Designing a Minibinder Against an Actinomycete Antibiotic Biosynthesis Protein

The target is a protein from Actinomycetes annotated as an antibiotic biosynthesis protein; the sequence shown may be one domain of it. The binder is a minibinder of 65 residues.

Target sequence: MPARMAYDEWERAGQQLAGVLDSSSWWLGDWLVYGKDHYTDRYRRGIRAAGLSYQTLRNYAWVARRFGLARRRPALSFQHHAELASMPAGEQDLWLDRAEAGRWSTKQLRAALRAARPDERRPRTLTEPSGRLEVPGHRLRRWHAAAEQLGVDFEQWVTATLDSAAASALDARDPVRPVAVSA

Starting design: QSLYELFMKILKSLNEEDYEEFFKDFIKIFEEAKEYKEKGKVSPSTPKEFEEAYKELFEKYKKKR

A model of the two together, with the target as the first chain:
Amino acid sequence: MPARMAYDEWERAGQQLAGVLDSSSWWLGDWLVYGKDHYTDRYRRGIRAAGLSYQTLRNYAWVARRFGLARRRPALSFQHHAELASMPAGEQDLWLDRAEAGRWSTKQLRAALRAARPDERRPRTLTEPSGRLEVPGHRLRRWHAAAEQLGVDFEQWVTATLDSAAASALDARDPVRPVAVSA
Amino acid sequence: QSLYELFMKILKSLNEEDYEEFFKDFIKIFEEAKEYKEKGKVSPSTPKEFEEAYKELFEKYKKKR
Repeated sequence: MPARMAYDEWERAGQQLAGVLDSSSWWLGDWLVYGKDHYTDRYRRGIRAAGLSYQTLRNYAWVARRFGLARRRPALSFQHHAELASMPAGEQDLWLDRAEAGRWSTKQLRAALRAARPDERRPRTLTEPSGRLEVPGHRLRRWHAAAEQLGVDFEQWVTATLDSAAASALDARDPVRPVAVSA
Repeated sequence: QSLYELFMKILKSLNEEDYEEFFKDFIKIFEEAKEYKEKGKVSPSTPKEFEEAYKELFEKYKKKR
């Protein structure tokens, strides 16, 4: 009896704390978006002074930019939105509606996304549990810097670059496509 | 006026030095809350304590105006 009652109180407190964290994740993201847009030098110095990795904070900023205040679902977590951040707004709203109606966890949302488009579903951070790609930190920092200099989202830039390379490689296997080498 | 609205007003009004200190203080609270949740250090008062920590931080910088 006492252990069961303590567990229920602990679980409820954990859910309430998760709610606080979800709210402050949005605040952090919104702060980073505003700072990047209006205080570029100050933004970089603040991140270095706090000792946090740029890569860790970039995700909060990206999700916050993708979901304006009116489109955020209080019944769903920040992570639910993060899973959908790369999609067009119409698809985002569709999946958010389904996740809300079904009271899905983020795990359930990820499973539903995989079932709908398994071949097109990209792992978060270029990895899957069994096939995780390890990237040296100095290389990853260079890739982030390149995307920032180009003014594009890091994940979008990496994805587009790899898709382009794959398309070129696969196109080279098509013998019916003539190569214009004339003079 | 919600805490979000107060947060955004503070963010837009801070000078360079206060912006940096505010960010450090905010991140300290945020990371501590994550650690409490991850390690299961949660009591019934814990969520309110972190909400109050954010509120106190925001009031500190609101009063600097």

The site on the target is mostly helical. Its surface is rich in nonpolar and aromatic side chains, among them Leu17, Leu21, Trp27, Leu28, Trp31 and Tyr34, with a basic edge at Arg42 and Arg45 and an acidic residue, Asp30, near the middle. The binder meets it with three helices. In the starting model, binder Phe7 and Leu11 on helix 1 rest against target Trp31, binder Phe30 on helix 2 sits near target Leu28 and Tyr60, and binder Phe50 on helix 3 lies on target Leu17.

Structures and outcomes alike come from a prediction model; nothing here was measured in a laboratory. Each candidate carries substitutions made in the current lead, and replaces it only if it is predicted to bind better.

1. What happens with tryptophan in place of Tyr19 and leucine in place of Ala33, both on helix 2? Result: the candidate is predicted to improve binding, and becomes the current lead. Tyr19 hydrogen-bonds to target Trp31 and packs on Trp31 and Arg42; Trp19 gives up that hydrogen bond but packs on Trp31, Tyr39, Arg42 and Tyr43. Ala33 touches only target Leu21, whereas Leu33 also reaches Leu17 and Val20. A likely reason is the larger nonpolar surface at both positions, though their shares cannot be separated.

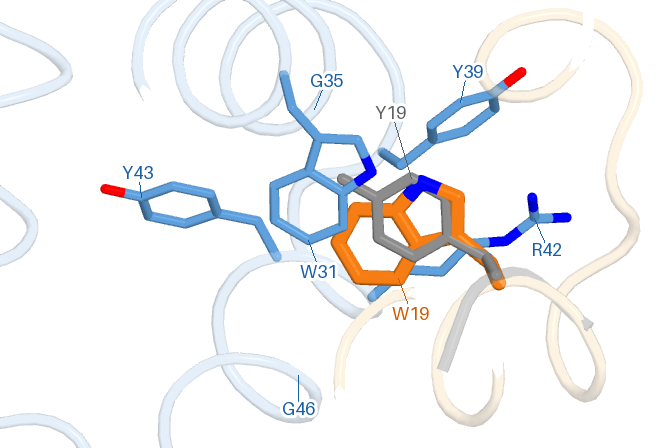
Tryptophan in place of Tyr19, with the old side chain gray, the new one orange and target residues including Trp31, Tyr39, Arg42 and Tyr43 blue. Throughout, dashed lines are the polar contacts of just the one model drawn; a bond that most other predictions lack is treated as absent in the text.

2. What do aspartate in place of Glu17, on helix 2, and threonine in place of Pro47, at the start of helix 3, do together? Result: this candidate is expected to reduce affinity, so the current lead stays. Asp17 gains a salt bridge with target Arg42, where Glu17 has no steady contact. Pro47 packs on target Ala13, Gln16 and Leu17; Thr47 keeps only the Gln16 packing and adds a hydrogen bond to the backbone of Leu17. Perhaps the lost nonpolar packing at 47 costs more than the new polar contacts return.

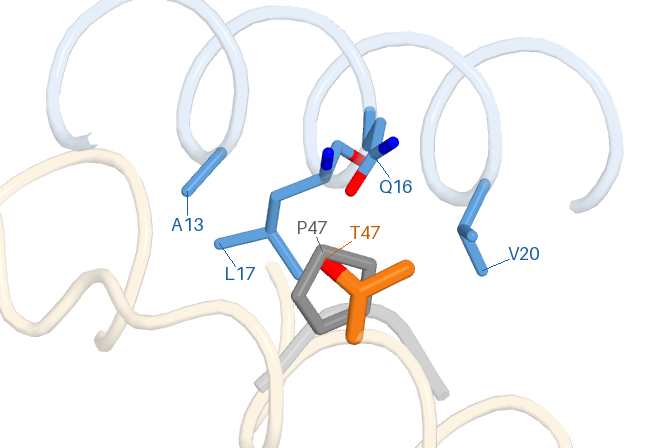
Threonine in place of Pro47, near target Ala13, Gln16, Leu17 and Val20.

3. Can phenylalanine replace Trp19 while lysine replaces Glu31, also on helix 2? Result: binding is predicted to stay about the same, and the current lead is kept. Phe19 still packs on target Trp31 and Tyr39 and picks up Gly35, but loses Arg42 and Tyr43. Lys31 keeps the contact Glu31 has with target Leu52 and adds a hydrogen bond to the backbone of Ala50. The smaller aromatic surface and the added polar contact may roughly cancel.

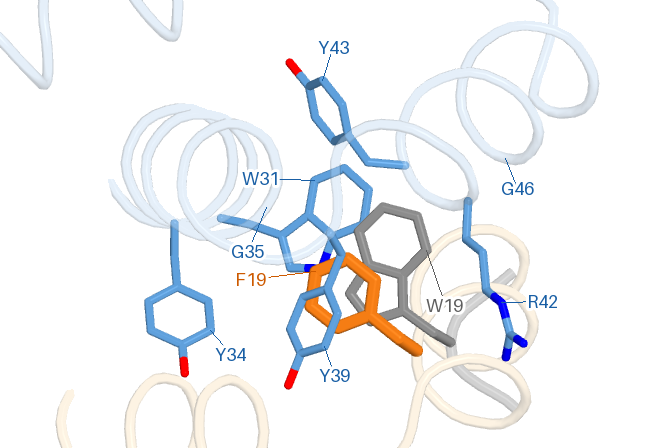
Phenylalanine in place of Trp19, beside target Trp31, Gly35, Tyr39, Arg42 and Tyr43.

4. How does the lead respond to tyrosine in place of Phe23 and isoleucine in place of Phe30, both on helix 2, plus valine in place of Pro44 in the loop before helix 3? Result: the trio is predicted to impair binding and is not carried forward. Tyr23 trades target Leu28 for Leu32 and otherwise holds its contacts with Trp31, Gly46 and Ala50. Ile30 retains Ser24 and Leu28 but loses Leu21, Ser25 and Tyr60. Position 44 makes only slight contact with target Ala13 either way. The smaller, non-aromatic side chain at 30 is one plausible cause.

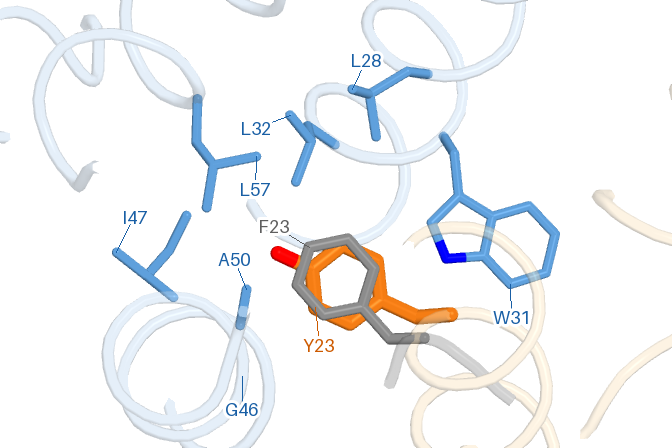
Tyrosine in place of Phe23, close to target Leu28, Trp31, Leu32, Gly46 and Ala50.

5. Is there room for tryptophan in place of Leu33 on helix 2, with lysine in place of Pro44 in the loop? Result: affinity is expected to be reduced greatly, and the lead is unchanged. Leu33 packs on target Leu17, Val20 and Leu21, while Pro44 has little contact. The model settles on no reliable placement for the new pair, so their contacts cannot be compared. Tryptophan may simply be too bulky at 33, but lysine at 44 changes too.

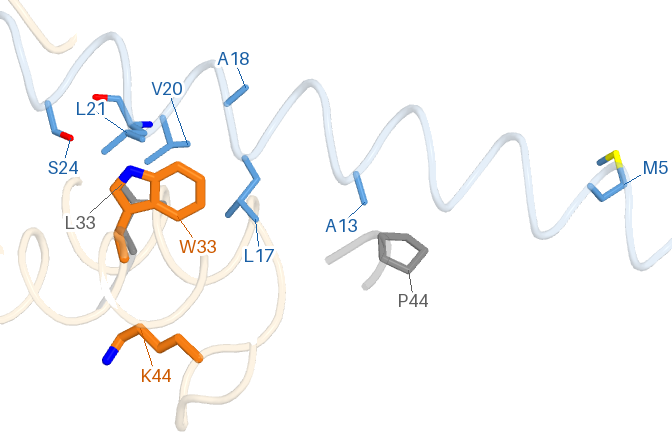
Tryptophan in place of Leu33 and lysine in place of Pro44, with target Ala13, Leu17, Val20 and Leu21 among the residues drawn.

6. What follows from valine in place of Lys24 on helix 2 and histidine in place of Pro44 in the loop? Result: a large loss of binding is predicted, and the lead remains. Lys24 packs on target Ala49; the shorter Val24 only grazes Ala50. His44 finds no steady partner. Elsewhere, binder Lys34 lets go of target Leu21, Val42 of Ala13 and Thr46 of Leu17, while other residues gain contacts with Trp31 and Leu17. These modest shifts do not fully explain so large a drop.

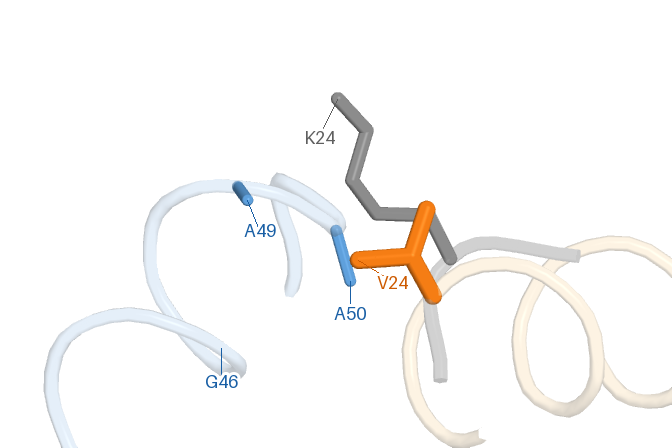
Valine in place of Lys24, near target Gly46, Ala49 and Ala50.

7. Does a bigger aromatic help if tryptophan takes the place of Phe7 on helix 1, while leucine takes the place of Glu16 at the start of helix 2? Result: the candidate is predicted to impair binding, leaving the lead in place. Trp7 touches the same target residues as Phe7, Trp27 and Trp31. Leu16 still packs on target Arg42 but gives up the salt bridge Glu16 forms with Arg45. That lost charge pairing is a reasonable suspect, though the substitution at 7 is not cleared.

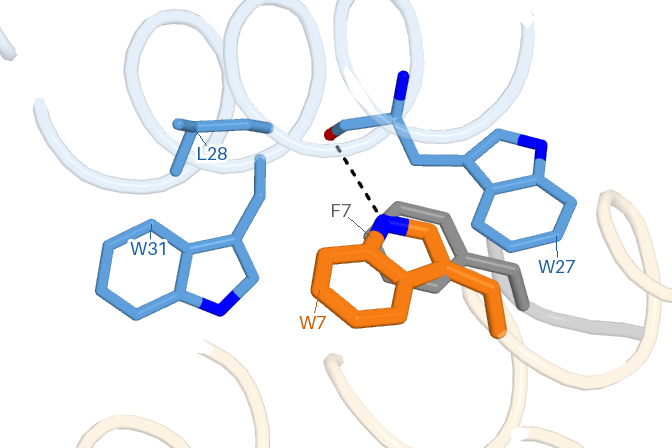
Tryptophan in place of Phe7, against target Trp27, Leu28 and Trp31.

8. What if two side chains on helix 2 change only subtly, with tyrosine in place of Phe30 and methionine in place of Leu33? Result: affinity is expected to be much reduced, and the lead stands. Tyr30 stays packed on target Leu21, Ser24, Leu28 and Tyr60 and gains hydrogen bonds to Ser25 and Tyr60. Met33 keeps all three contacts of Leu33, with Leu17, Val20 and Leu21. The contacts do not account for this result.

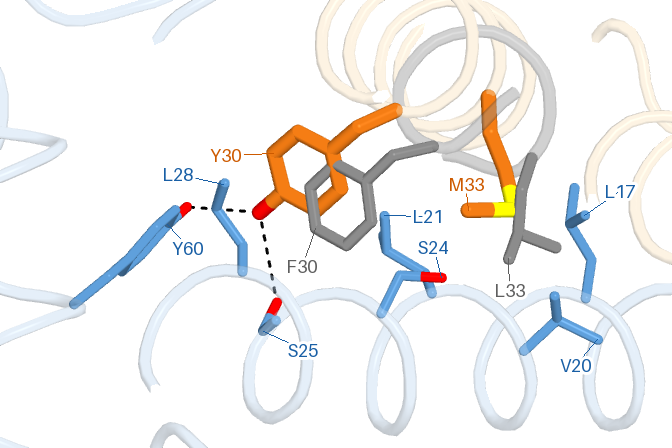
Tyrosine in place of Phe30 and methionine in place of Leu33, among target Leu17, Val20, Leu21, Ser25, Leu28 and Tyr60.

9. On helix 2, what is the net effect of glycine in place of Phe23 and tyrosine in place of Lys37? Result: this candidate is expected to enhance affinity and becomes the current lead. Phe23 packs on target Leu28, Trp31, Gly46 and Ala50, and Gly23 keeps only a faint touch on Trp31. Tyr37 holds target Ala18 and Leu21 and adds Leu17. Elsewhere, binder Tyr4 gains a hydrogen bond to target Arg72. The aromatic surface at 37 may more than repay the loss at 23, but the pair is not separated.

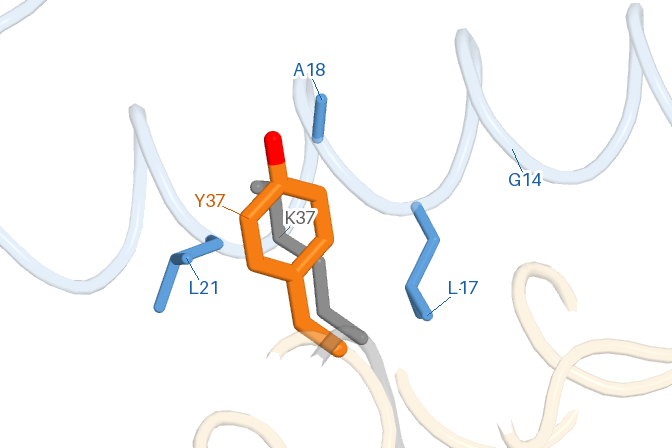
Tyrosine in place of Lys37, by target Gly14, Leu17, Ala18 and Leu21.

10. How much depends on valine in place of Trp19 and phenylalanine in place of Tyr37 on helix 2, with tryptophan in place of Phe50 on helix 3? Result: binding is predicted to be severely impaired, and the lead holds. Trp19 hydrogen-bonds to target Trp31 and packs on Trp31, Gly35, Tyr39, Arg42 and Tyr43; Val19 keeps Tyr39 alone. Phe37 retains every contact of Tyr37, and Trp50 still packs on target Leu17. Valine is probably too small to cover what tryptophan covers, although three substitutions share the result.

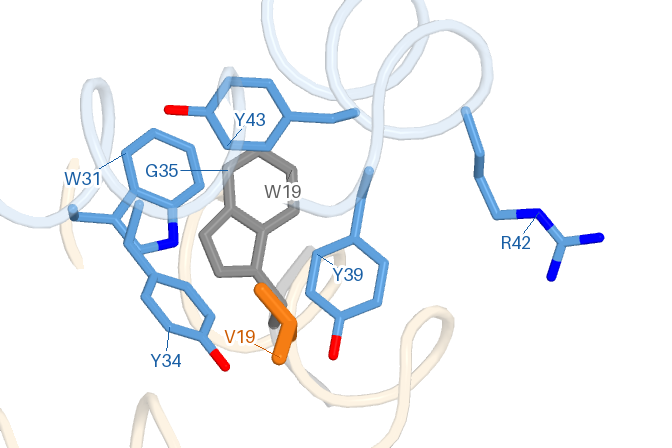
Valine in place of Trp19, facing target Trp31, Gly35, Tyr39, Arg42 and Tyr43.

11. On helix 3, does it matter if lysine stands in place of Glu51 and phenylalanine in place of Tyr54? Result: hardly, since predicted binding is about level; the lead is retained. Lys51 packs on target Val20 as Glu51 does. Phe54 preserves the packing of Tyr54 on Val20, Ser24 and Trp27 but loses its hydrogen bond to Ser24. The retained aromatic packing may be why so little changes.

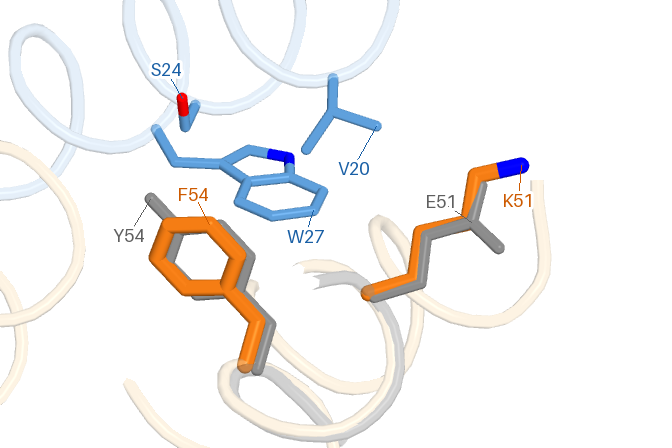
Phenylalanine in place of Tyr54 and lysine in place of Glu51, over target Val20, Ser24 and Trp27.

12. What comes of glutamate in place of Tyr4 on helix 1, isoleucine in place of Glu31 on helix 2 and isoleucine in place of Pro44 in the loop? Result: the trio is predicted to improve binding and becomes the current lead. Tyr4 packs on target Trp26, Trp27 and Leu69 and hydrogen-bonds to Asp30 and Arg72; Glu4 has one hydrogen bond, to Trp27, and lies near the like charge of Asp30. Ile31 keeps target Leu52. Ile44 keeps Glu9 but not Trp10. Binder Glu17 now forms a salt bridge with target Arg42. A nonpolar side chain may suit Leu52 better than glutamate does, yet the contacts do not clearly explain the gain.

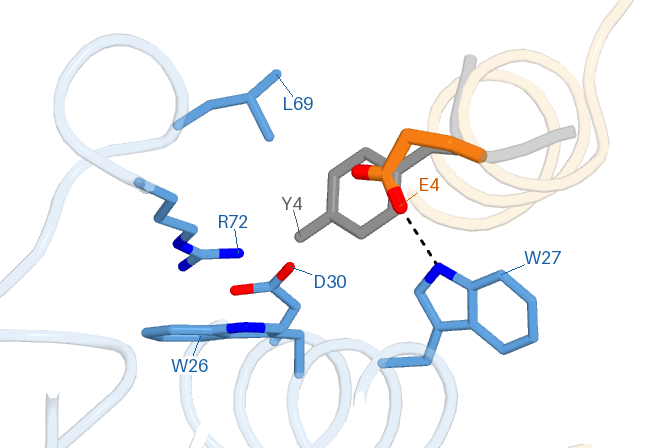
Glutamate in place of Tyr4, around target Trp26, Trp27, Asp30, Leu69 and Arg72.

13. How are tyrosine in place of Phe7 on helix 1 and glutamate in place of Tyr37 on helix 2 received? Result: affinity is expected to fall sharply, so the lead is untouched. Tyr7 gains hydrogen bonds to the backbone of target Trp27 and Trp31 and still packs on Trp27, but leaves Asp30. Glu37 keeps target Leu21 and loses Leu17 and Ala18. A charged side chain probably fits poorly in that nonpolar patch, though the change at 7 may contribute.

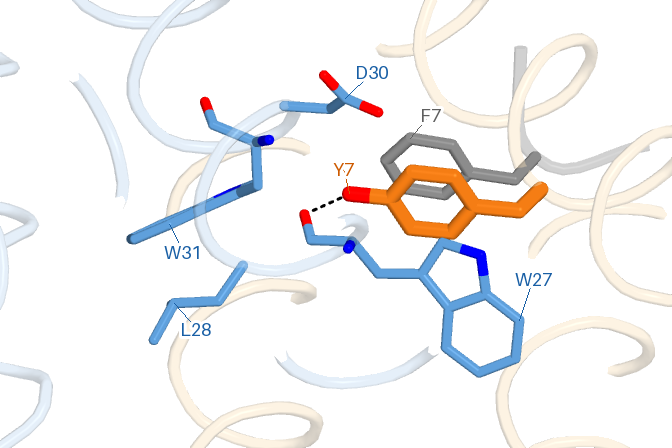
Tyrosine in place of Phe7, next to target Trp27, Leu28, Asp30 and Trp31.

14. Can neighbors on helix 2 trade bulk, with valine in place of Phe26 and tryptophan in place of Ile27? Result: the swap is predicted to impair binding, and the lead is kept. Val26 holds target Leu28 but loses Ser24 and Trp27. The binder's new Trp27 stays on target Leu28 and Leu52 and gains Leu57, but misses Trp31 and Ala50. Binder Glu17 and Glu20 also lose their salt bridges with target Arg42. Lost aromatic surface at 26 may be part of the cost.

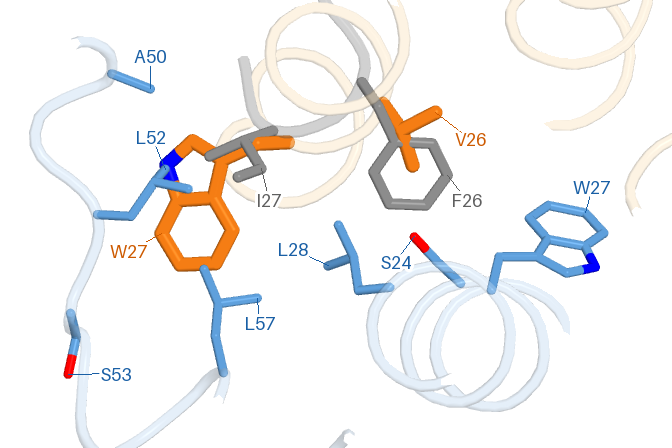
Tryptophan in place of Ile27 and valine in place of Phe26, with target Trp27, Leu28, Ala50, Leu52 and Leu57 among those drawn.

15. What if helix 2 turns more aliphatic, with isoleucine in place of Glu20, leucine in place of Phe30 and isoleucine in place of Lys34? Result: a large drop in affinity is expected, and the lead survives. Ile20 cannot form the salt bridge Glu20 makes with target Arg42. Leu30 keeps only Leu28 of the six target residues Phe30 packs on, losing Leu21, Ser24, Ser25, Leu52 and Tyr60. Position 34 makes slight contact before and after. Lost charge pairing and lost aromatic bulk both fit the result.

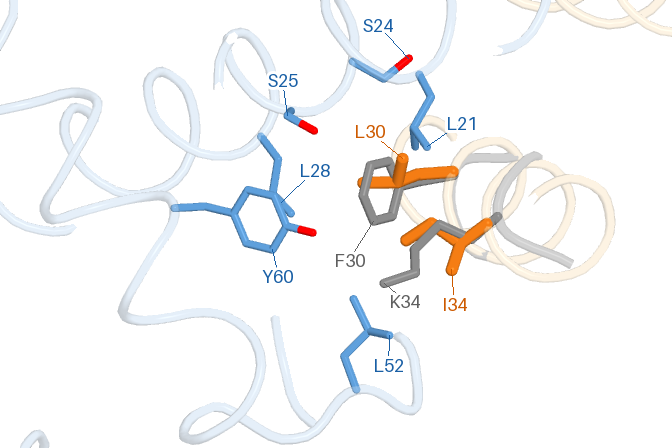
Leucine in place of Phe30 and isoleucine in place of Lys34, near target Leu21, Ser24, Ser25, Leu28, Leu52 and Tyr60.

16. What do two changes of charge do, with aspartate in place of Leu11 on helix 1 and lysine in place of Glu17 on helix 2? Result: binding is predicted to be greatly impaired, and the lead stays. Leu11 packs on target Asp30, Trp31 and Tyr34, and Glu17 pairs with Arg42. The new side chains get no dependable placement. Each would bring like charge toward the target, aspartate toward Asp30 and lysine toward Arg42, which is a plausible reason.

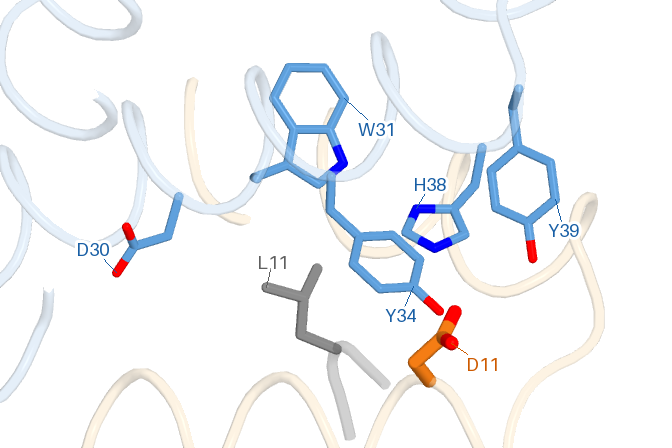
Aspartate in place of Leu11, laid onto the earlier design's pose, with target Asp30, Trp31, Tyr34, His38 and Tyr39.

The best design overall is the lead set by candidate 12. It carries Glu4, Trp19, Gly23, Ile31, Leu33, Tyr37 and Ile44, and its predicted binding is far better than that of the starting design.

Final design: QSLEELFMKILKSLNEEDWEEFGKDFIKIFIELKEYYEKGKVSISTPKEFEEAYKELFEKYKKKR

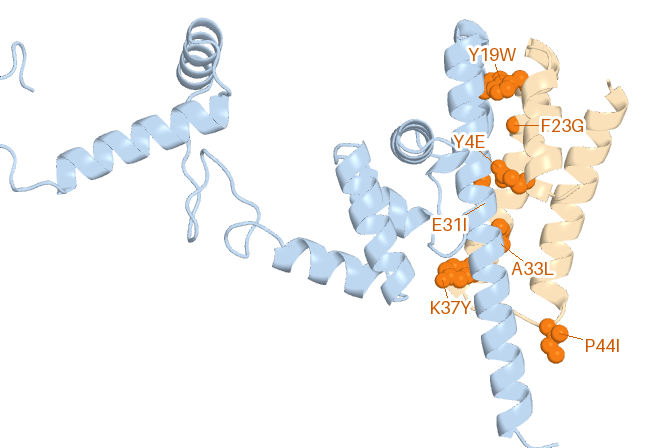
The whole final complex, with the target pale blue, the binder pale orange and the side chains that differ from the start shown as orange spheres.

What does this target want from a binder? The predictions favor a nonpolar, partly aromatic face on helix 2. Position 19 favors a large aromatic against target Trp31 and Tyr39: phenylalanine roughly holds level alongside Lys31, while valine appears in a much weaker trio. Position 30 favors phenylalanine, since isoleucine, tyrosine and leucine all occur in weaker candidates, though never alone. Leucine at 33 and tyrosine at 37 suit the patch around target Leu17 and Leu21, and glutamate at 37 looks unwise. On helix 1, phenylalanine at 7 and leucine at 11 are the safer choices. On helix 3, proline at 47 seems worth keeping, while 51 and 54 tolerate change as long as the packing remains.

Near target Arg42, the predictions favor acidic side chains at 16, 17 and 20; lysine at 17 is best avoided. Bulk is not needed everywhere, as glycine at 23 sits in the best design. Because every candidate combines substitutions, these preferences remain inferences, and testing the changes singly would sharpen them.